The binder covers a face of the target where one long helix, the end of a strand and two loops meet. Leucines on the helix form a small greasy patch, and arginines stand around it, so the surface asks for hydrophobic side chains in the middle and acids at the rim. The target is a barstar domain-containing protein from Gordonia, related to the well-known inhibitor of the ribonuclease barnase. The structures and effects described here all came from computation on modelled interfaces; none was measured in an experiment.

Target sequence: MSPGVNDFLRATLHGGPAIALTSARLRNPGSGDPGLVARRIDGASARTLPGLFEAYAWAWDFPGYFGGNKDAFNDCMTDLDDGRFSPAGGTATTGFLTVVTRAEQFLADAPPADRAWFAQSQAGYRDDYRTVNAYGADRPVPLQFGVVLHTDLSHLRTVTDRWRAAGASPAVLITNGKD

Starting binder sequence: PAKPTEDGYDYSIEELIAFAANLLTLEPIDPDLKAALRAELDYHNAEDGTNWTLDEVFDRARQ

On the target, L153, L156, R157, T160 and R164 lie on the helix, T151 on the strand, and S23 to R27 and V172 to I174 on the loops. The 63-residue starting binder met them with an N-terminal loop and two helices. In the loop, binder D7 paired backbone to backbone with L26, D10 formed a salt bridge with R25, and Y11 hydrogen-bonded to the backbone of S23 and L153. F19 on the first helix packed against L153 and L156. D30, in the loop between the helices, and D32, on the second helix, both formed salt bridges with R164, while L33 lay against L156 and R157. This was the first baseline.

The first variant was T5E+L33T. Binding of the binder after these mutations was predicted to be far worse than that of the baseline, which therefore stood. T5, in the N-terminal loop, had no lasting contact with the target. L33, on the second helix, had packed on L156 and R157, and the variant gave no reliable pose to show what replaced that. Threonine is smaller and more polar than leucine, which probably suited the greasy patch less well.

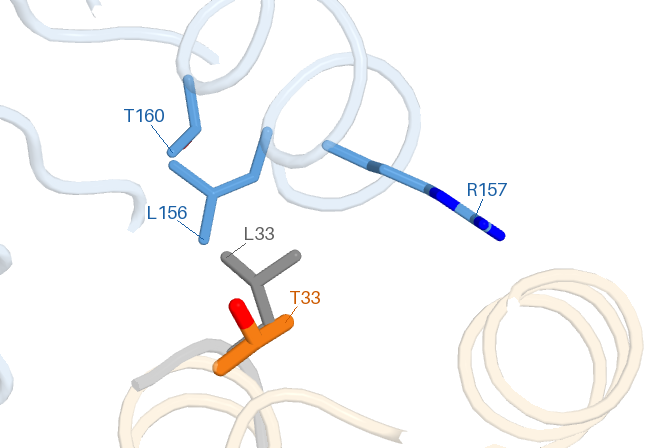
L33T on the binder beside target residues L156, R157 and T160, with the old side chain in gray, the new one in orange and the target in blue. Throughout, dashed lines are the polar contacts of just the one model drawn; the text goes by what most predictions agree on, which may be fewer bonds.

Next came D7F+G8Y+F19I, classified by the model as strongly affinity-reducing, so the baseline was kept. D7 had held L26 through a backbone pairing and rested on L26 and R27; its neighbour G8 only grazed H150. F19, on the first helix, had packed on L153 and L156. No dependable arrangement was predicted for the new side chains. Two bulky aromatics in place of a small acid and a glycine may have crowded the loop, but the three mutations cannot be separated.

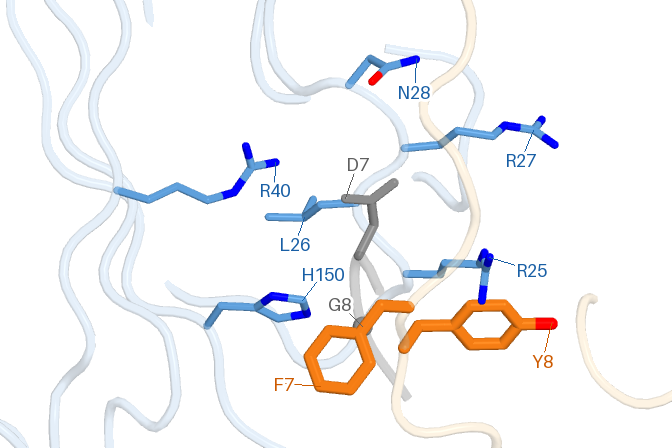
D7F and G8Y in the binder's N-terminal loop, near target residues L26, R27 and H150.

Variant T5S+L26D was annotated, again by prediction, as strongly affinity-enhancing, and both mutations were carried into a new baseline. S5 touched the target no more than T5 had. Binder L26, in the loop after the first helix, had made only slight contact with the target's R157; D26 formed a salt bridge with it. N22 also came to pack on R157, while Y11 lost its packing on D152. An acid facing an arginine is the likeliest source of the gain, since position 5 stayed out of contact.

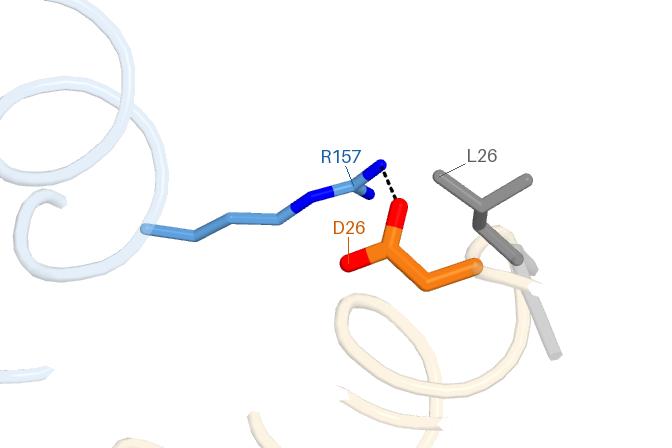
L26D on the binder facing target residue R157.

The bottom line on E6K+Y9F+L16A was much poorer predicted binding, and the baseline did not change. E6 had no steady partner. Y9, in the same loop, had packed on H150, T151 and D152, and L16, on the first helix, lightly touched L153. The variant yielded no trustworthy pose. Y9F removed a polar hydroxyl beside D152 and L16A trimmed a hydrophobic side chain; either might have cost something, and the model did not say which.

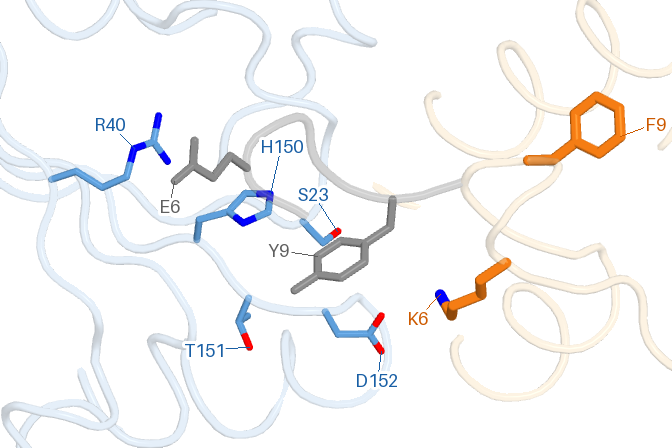
E6K and Y9F in the binder's loop, near target residues R40, H150, T151 and D152.

Swapping in G8E+D32I+Y43D was predicted to leave the binder a far weaker binder of the target, so these mutations were dropped. D32, on the second helix, had formed a salt bridge with R164 and packed on V172. Further along that helix, Y43 had lain against R25, and G8 had brushed H150. What took the place of these contacts could not be modelled with confidence. Isoleucine carries no charge to offer R164, a plausible part of the loss.

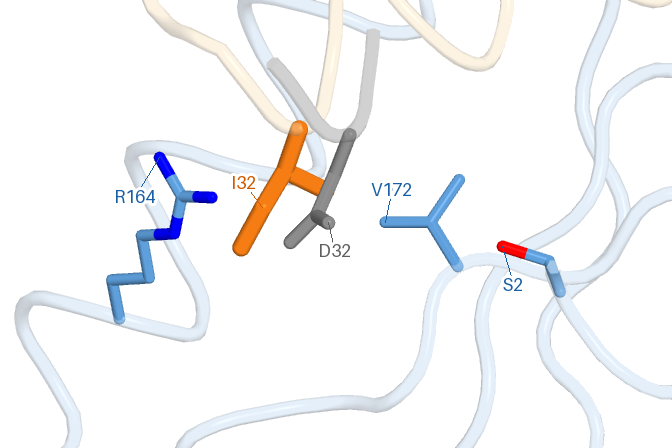
D32I on the binder's second helix, near target residues R164 and V172.

A note on Y9E+Y11R+D30W: the mutations together were predicted to weaken affinity for the target severely, and none was kept. Y9 had packed on H150, T151 and D152; Y11 had bonded to the backbone of S23 and L153 while packing on L153; D30 had held R164 by a salt bridge. No firm pose emerged for the variant. Y9E set an acid near the acidic D152, and D30W removed the charge facing R164, so charge probably counted against it.

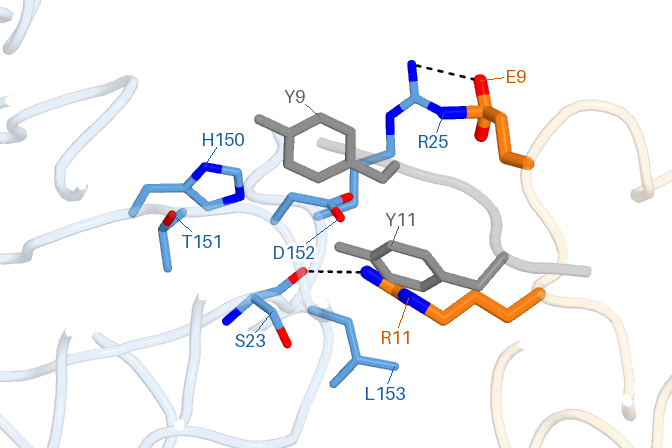
Y9E and Y11R in the binder's loop, near target residues R25, D152 and L153.

Binding after D7S+E40D was likewise predicted to be far worse than that of the baseline, which stayed in place. D7 had paired with L26 through the backbone, and E40, on the second helix, had made only light contact with S23, A24 and N176. The prediction did not settle on a pose. E40D kept its charge and D7S did not, but a backbone pairing does not depend directly on a side chain, so the contacts leave the size of the loss unexplained.

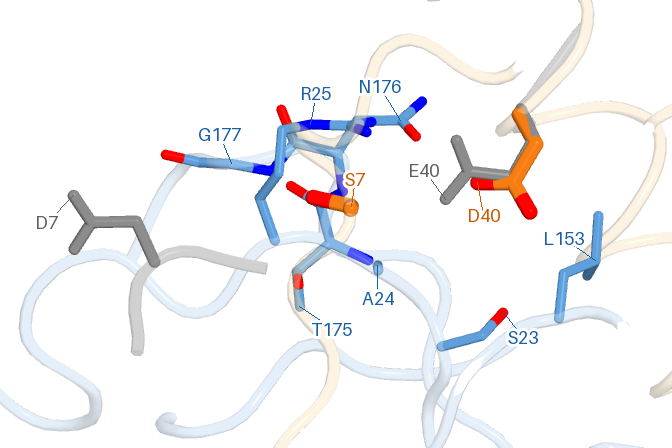
D7S and E40D on the binder, near target residues S23, A24 and N176.

The mutant S5A+Y9Q was classified as affinity-neutral: its predicted binding was about the same as the baseline's, and the baseline was retained. A5 gained a faint contact with R40. Q9 gave up the tyrosine's packing on H150, T151 and D152 and took a hydrogen bond to D152 instead. Elsewhere, E6 came to rest on R27 and D7 formed a salt bridge with R40. Glutamine is polar and uncharged, so it could probably partner D152 well enough to offset the lost aromatic surface.

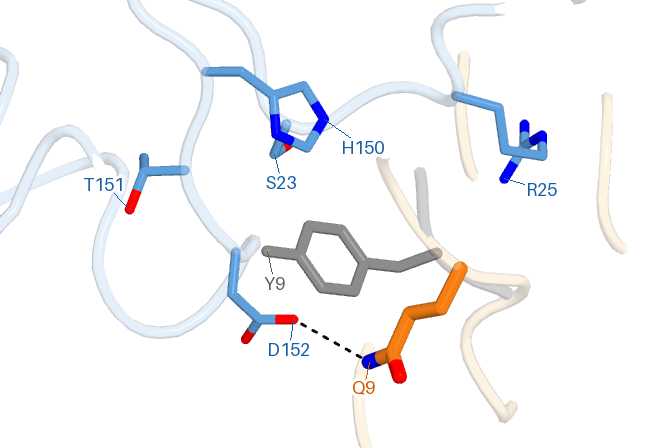
Y9Q in the binder's loop, near target residues H150, T151 and D152.

Variant A2H+Y43D was annotated as strongly affinity-lowering in the prediction, and neither mutation was carried forward. A2, near the start of the chain, had barely met D152. Y43, on the second helix, had packed on R25. The variant's own contacts could not be resolved. An aspartate might be expected to welcome an arginine, yet it is much smaller than tyrosine and may not have filled the same space; A2H could also have contributed.

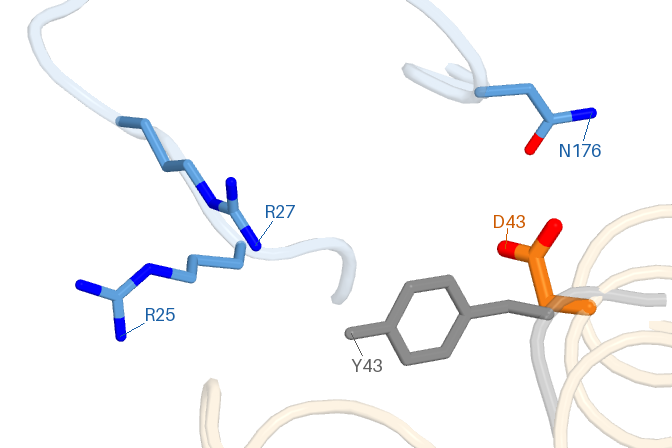
Y43D on the binder's second helix, near target residues R25, R27 and N176.

For E6Q+Y11D, the bottom line was much poorer predicted binding, with the baseline unchanged. E6 had no settled contact to lose. Y11 did: its side chain had bonded to the backbone of S23 and L153 and packed on L153. No credible pose showed D11 making up for this. Aspartate is short and charged where a large aromatic had sat, which probably explains much of the drop, although E6Q was not tested apart from it.

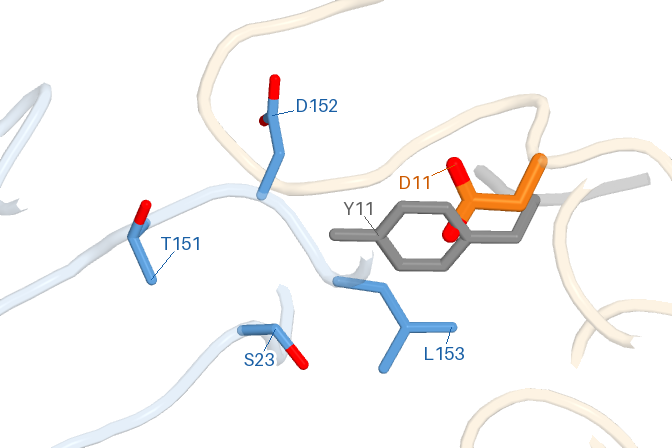
Y11D in the binder's loop, near target residues S23, D152 and L153.

Swapping in Y11E+D30N+A39R was predicted to leave a far weaker binder of the target, and all three mutations were discarded. Y11 had contacted S23 and L153 as before, and D30 had bridged to R164. A39, on the second helix, had packed on I174 and bonded to N176 through its own backbone. The replacement contacts remained undetermined. Y11E lost the aromatic ring and D30N lost a charge opposite an arginine, both reasonable suspects.

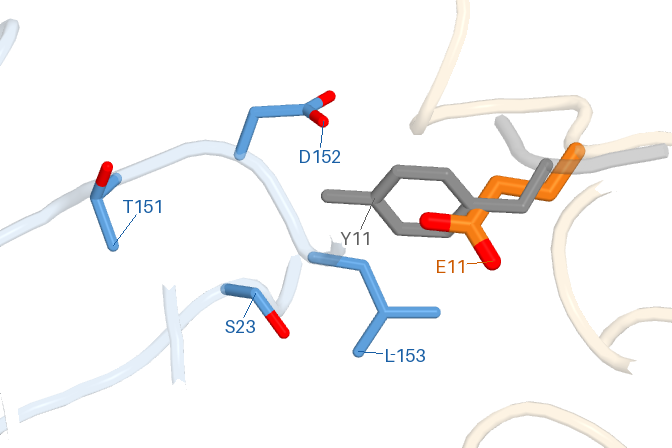
Y11E in the binder's loop, near target residues S23, T151, D152 and L153.

A note on D7Y+N22L+D32A: this combination was predicted to weaken affinity for the target greatly, so the baseline held. D7 had paired with the backbone of L26. N22, on the first helix, had bonded to R157 through its backbone and packed on it. D32 had joined R164 and rested on V172. The model offered no secure view of the new interface. Alanine cannot supply the charge that D32 had set against R164, a likely cost among three changes.

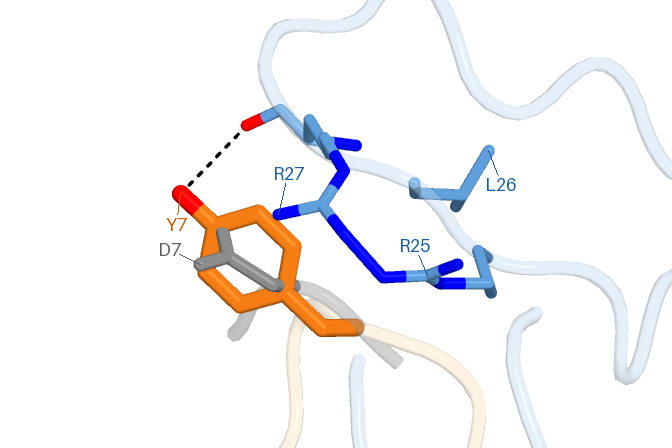
D7Y in the binder's loop, near target residues R25, L26 and R27.

Binding of the binder after N22P+D32A was predicted to be far worse than that of the baseline, and it was not adopted. The same two positions were involved, N22 against R157 and D32 against R164 and V172, and again the new contacts could not be placed reliably. Proline tends to disrupt a helix, and alanine again removed a charge, so both mutations are plausible contributors.

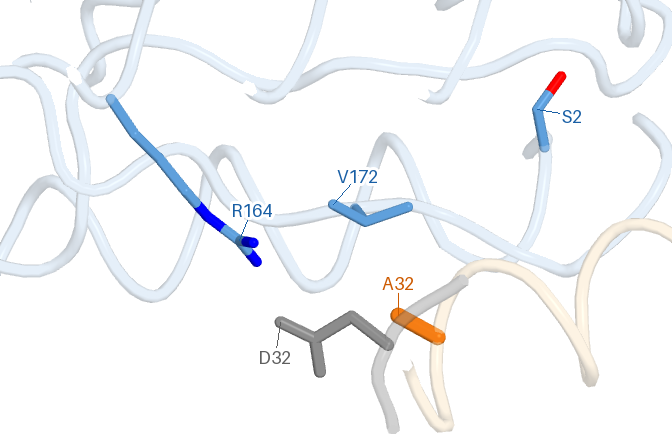
D32A on the binder's second helix, near target residues R164 and V172.

The mutant N22H+D32E+A39Q was classified as strongly affinity-reducing, a prediction that left the baseline as it was. N22 had met R157, D32 had met R164 and V172, and A39 had met I174 and N176. None of these contacts could be traced with confidence in the variant. D32E kept the negative charge, so charge alone does not account for the result; the larger side chains at all three positions may have fitted poorly.

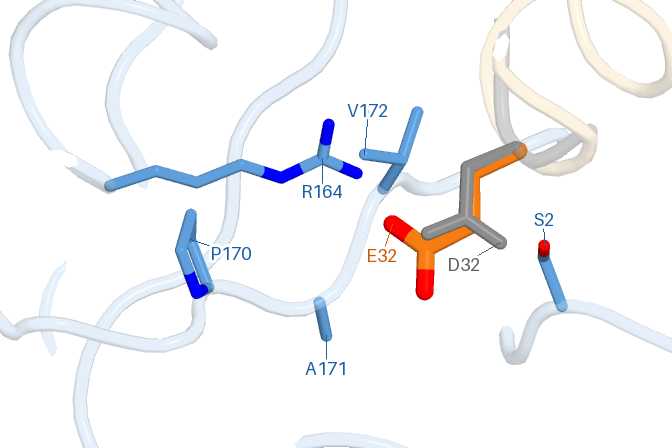
D32E on the binder's second helix, near target residues R164 and V172.

Variant Y11R+L16F was annotated as strongly affinity-lowering by prediction, and the baseline carried on. Y11 had bonded to the backbone of S23 and L153 and packed on L153, which L16, on the first helix, also touched lightly. No convincing pose was found. Arginine is long and charged and lacks tyrosine's aromatic ring, a probable handicap beside L153, though the bulkier F16 may have mattered too.

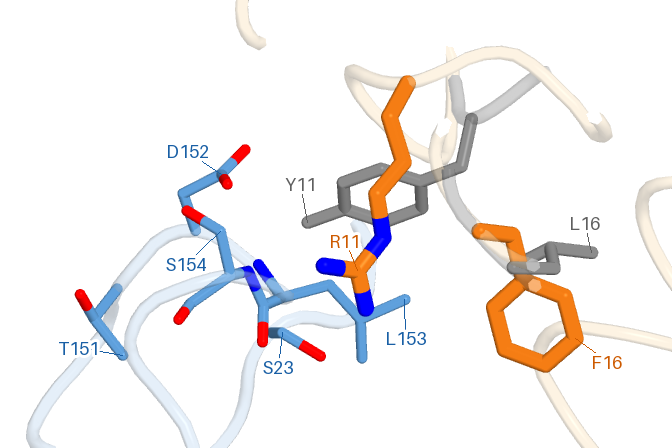
Y11R and L16F on the binder, near target residues S23, D152 and L153.

The bottom line on D7N+D10N was much poorer predicted binding, and both aspartates stayed in the baseline. D7 had paired with the backbone of L26, and D10, in the same loop, had formed a salt bridge with R25. The variant's interface was too uncertain to read. Asparagine is close to aspartate in size but uncharged, so lost attraction to nearby arginines is the simplest inference.

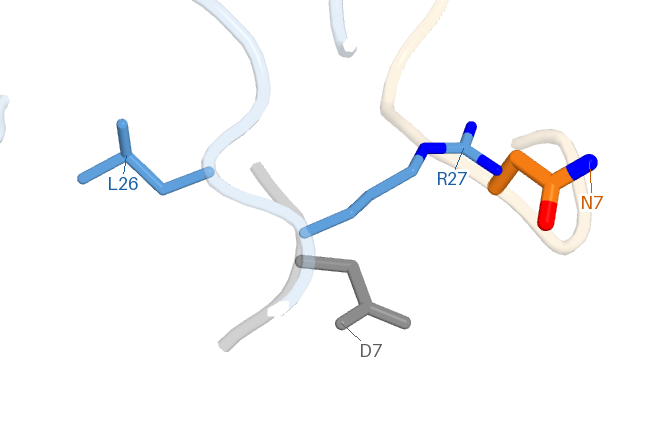
D7N in the binder's loop, near target residues L26 and R27.

Swapping in P4R+T25S+A36V was predicted to leave the binder a stronger binder of the target, by a clear margin, and all three mutations joined the baseline. R4, in the N-terminal loop, packed on L26, where P4 had touched nothing steadily. S25, on the first helix, only brushed R157, to which T25 had hydrogen-bonded. V36, on the second helix, packed on L156, where A36 had made slight contact. The pose also shifted: Y11 gained packing on R25, and E15 took over the salt bridge to R25 from D10, while Y9 lost H150 and N22 its backbone bond to R157. The larger hydrophobic valine probably suited L156, but the shares of the three mutations are unknown.

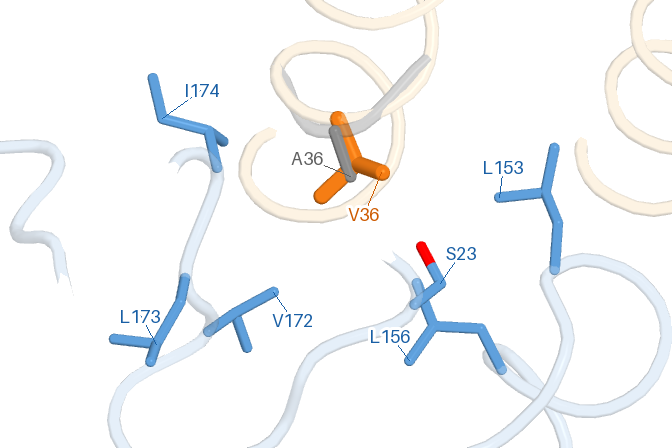
A36V on the binder's second helix, near target residues L156, V172 and I174.

That last variant was the best overall, with predicted binding far better than the starting binder's. It carried P4R, T5S, T25S, L26D and A36V.

Final binder sequence: PAKRSEDGYDYSIEELIAFAANLLSDEPIDPDLKAVLRAELDYHNAEDGTNWTLDEVFDRARQ

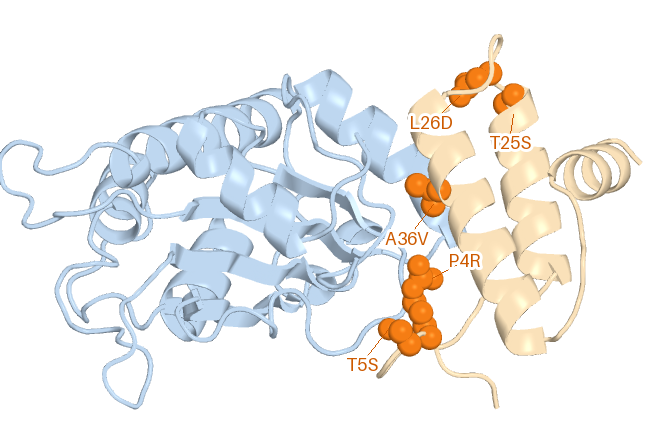
The whole final complex, with the target in pale blue, the binder in pale orange and the side chains that differ from the start as orange spheres.

The predictions favored a binder that gave this target's arginines acids and its leucines hydrophobic side chains. In the final model, D26 met R157, D30 and D32 met R164, and E15 met R25. Gaining D26 came with a large improvement, and every variant that altered D30 or D32 was much worse, even D32E, so the size of the acid may matter as well as its charge. F19, L33 and V36 covered L153 and L156; small or polar replacements there look unwise, though L33T was tried only alongside T5E.

Y11 was best left as tyrosine: aspartate, glutamate and arginine all coincided with large losses, always in company. Y9 was more forgiving, since glutamine held level while variants with phenylalanine or glutamate did not. Changes at D7 and N22 also accompanied large losses every time, and they are best left alone even though their contacts do not fully explain why. Y43D fared badly twice, yet Y43 had no major contact in the final model, so its role remains open. The safest places to explore were those with little contact, such as position 5, where serine and alanine were both tolerated.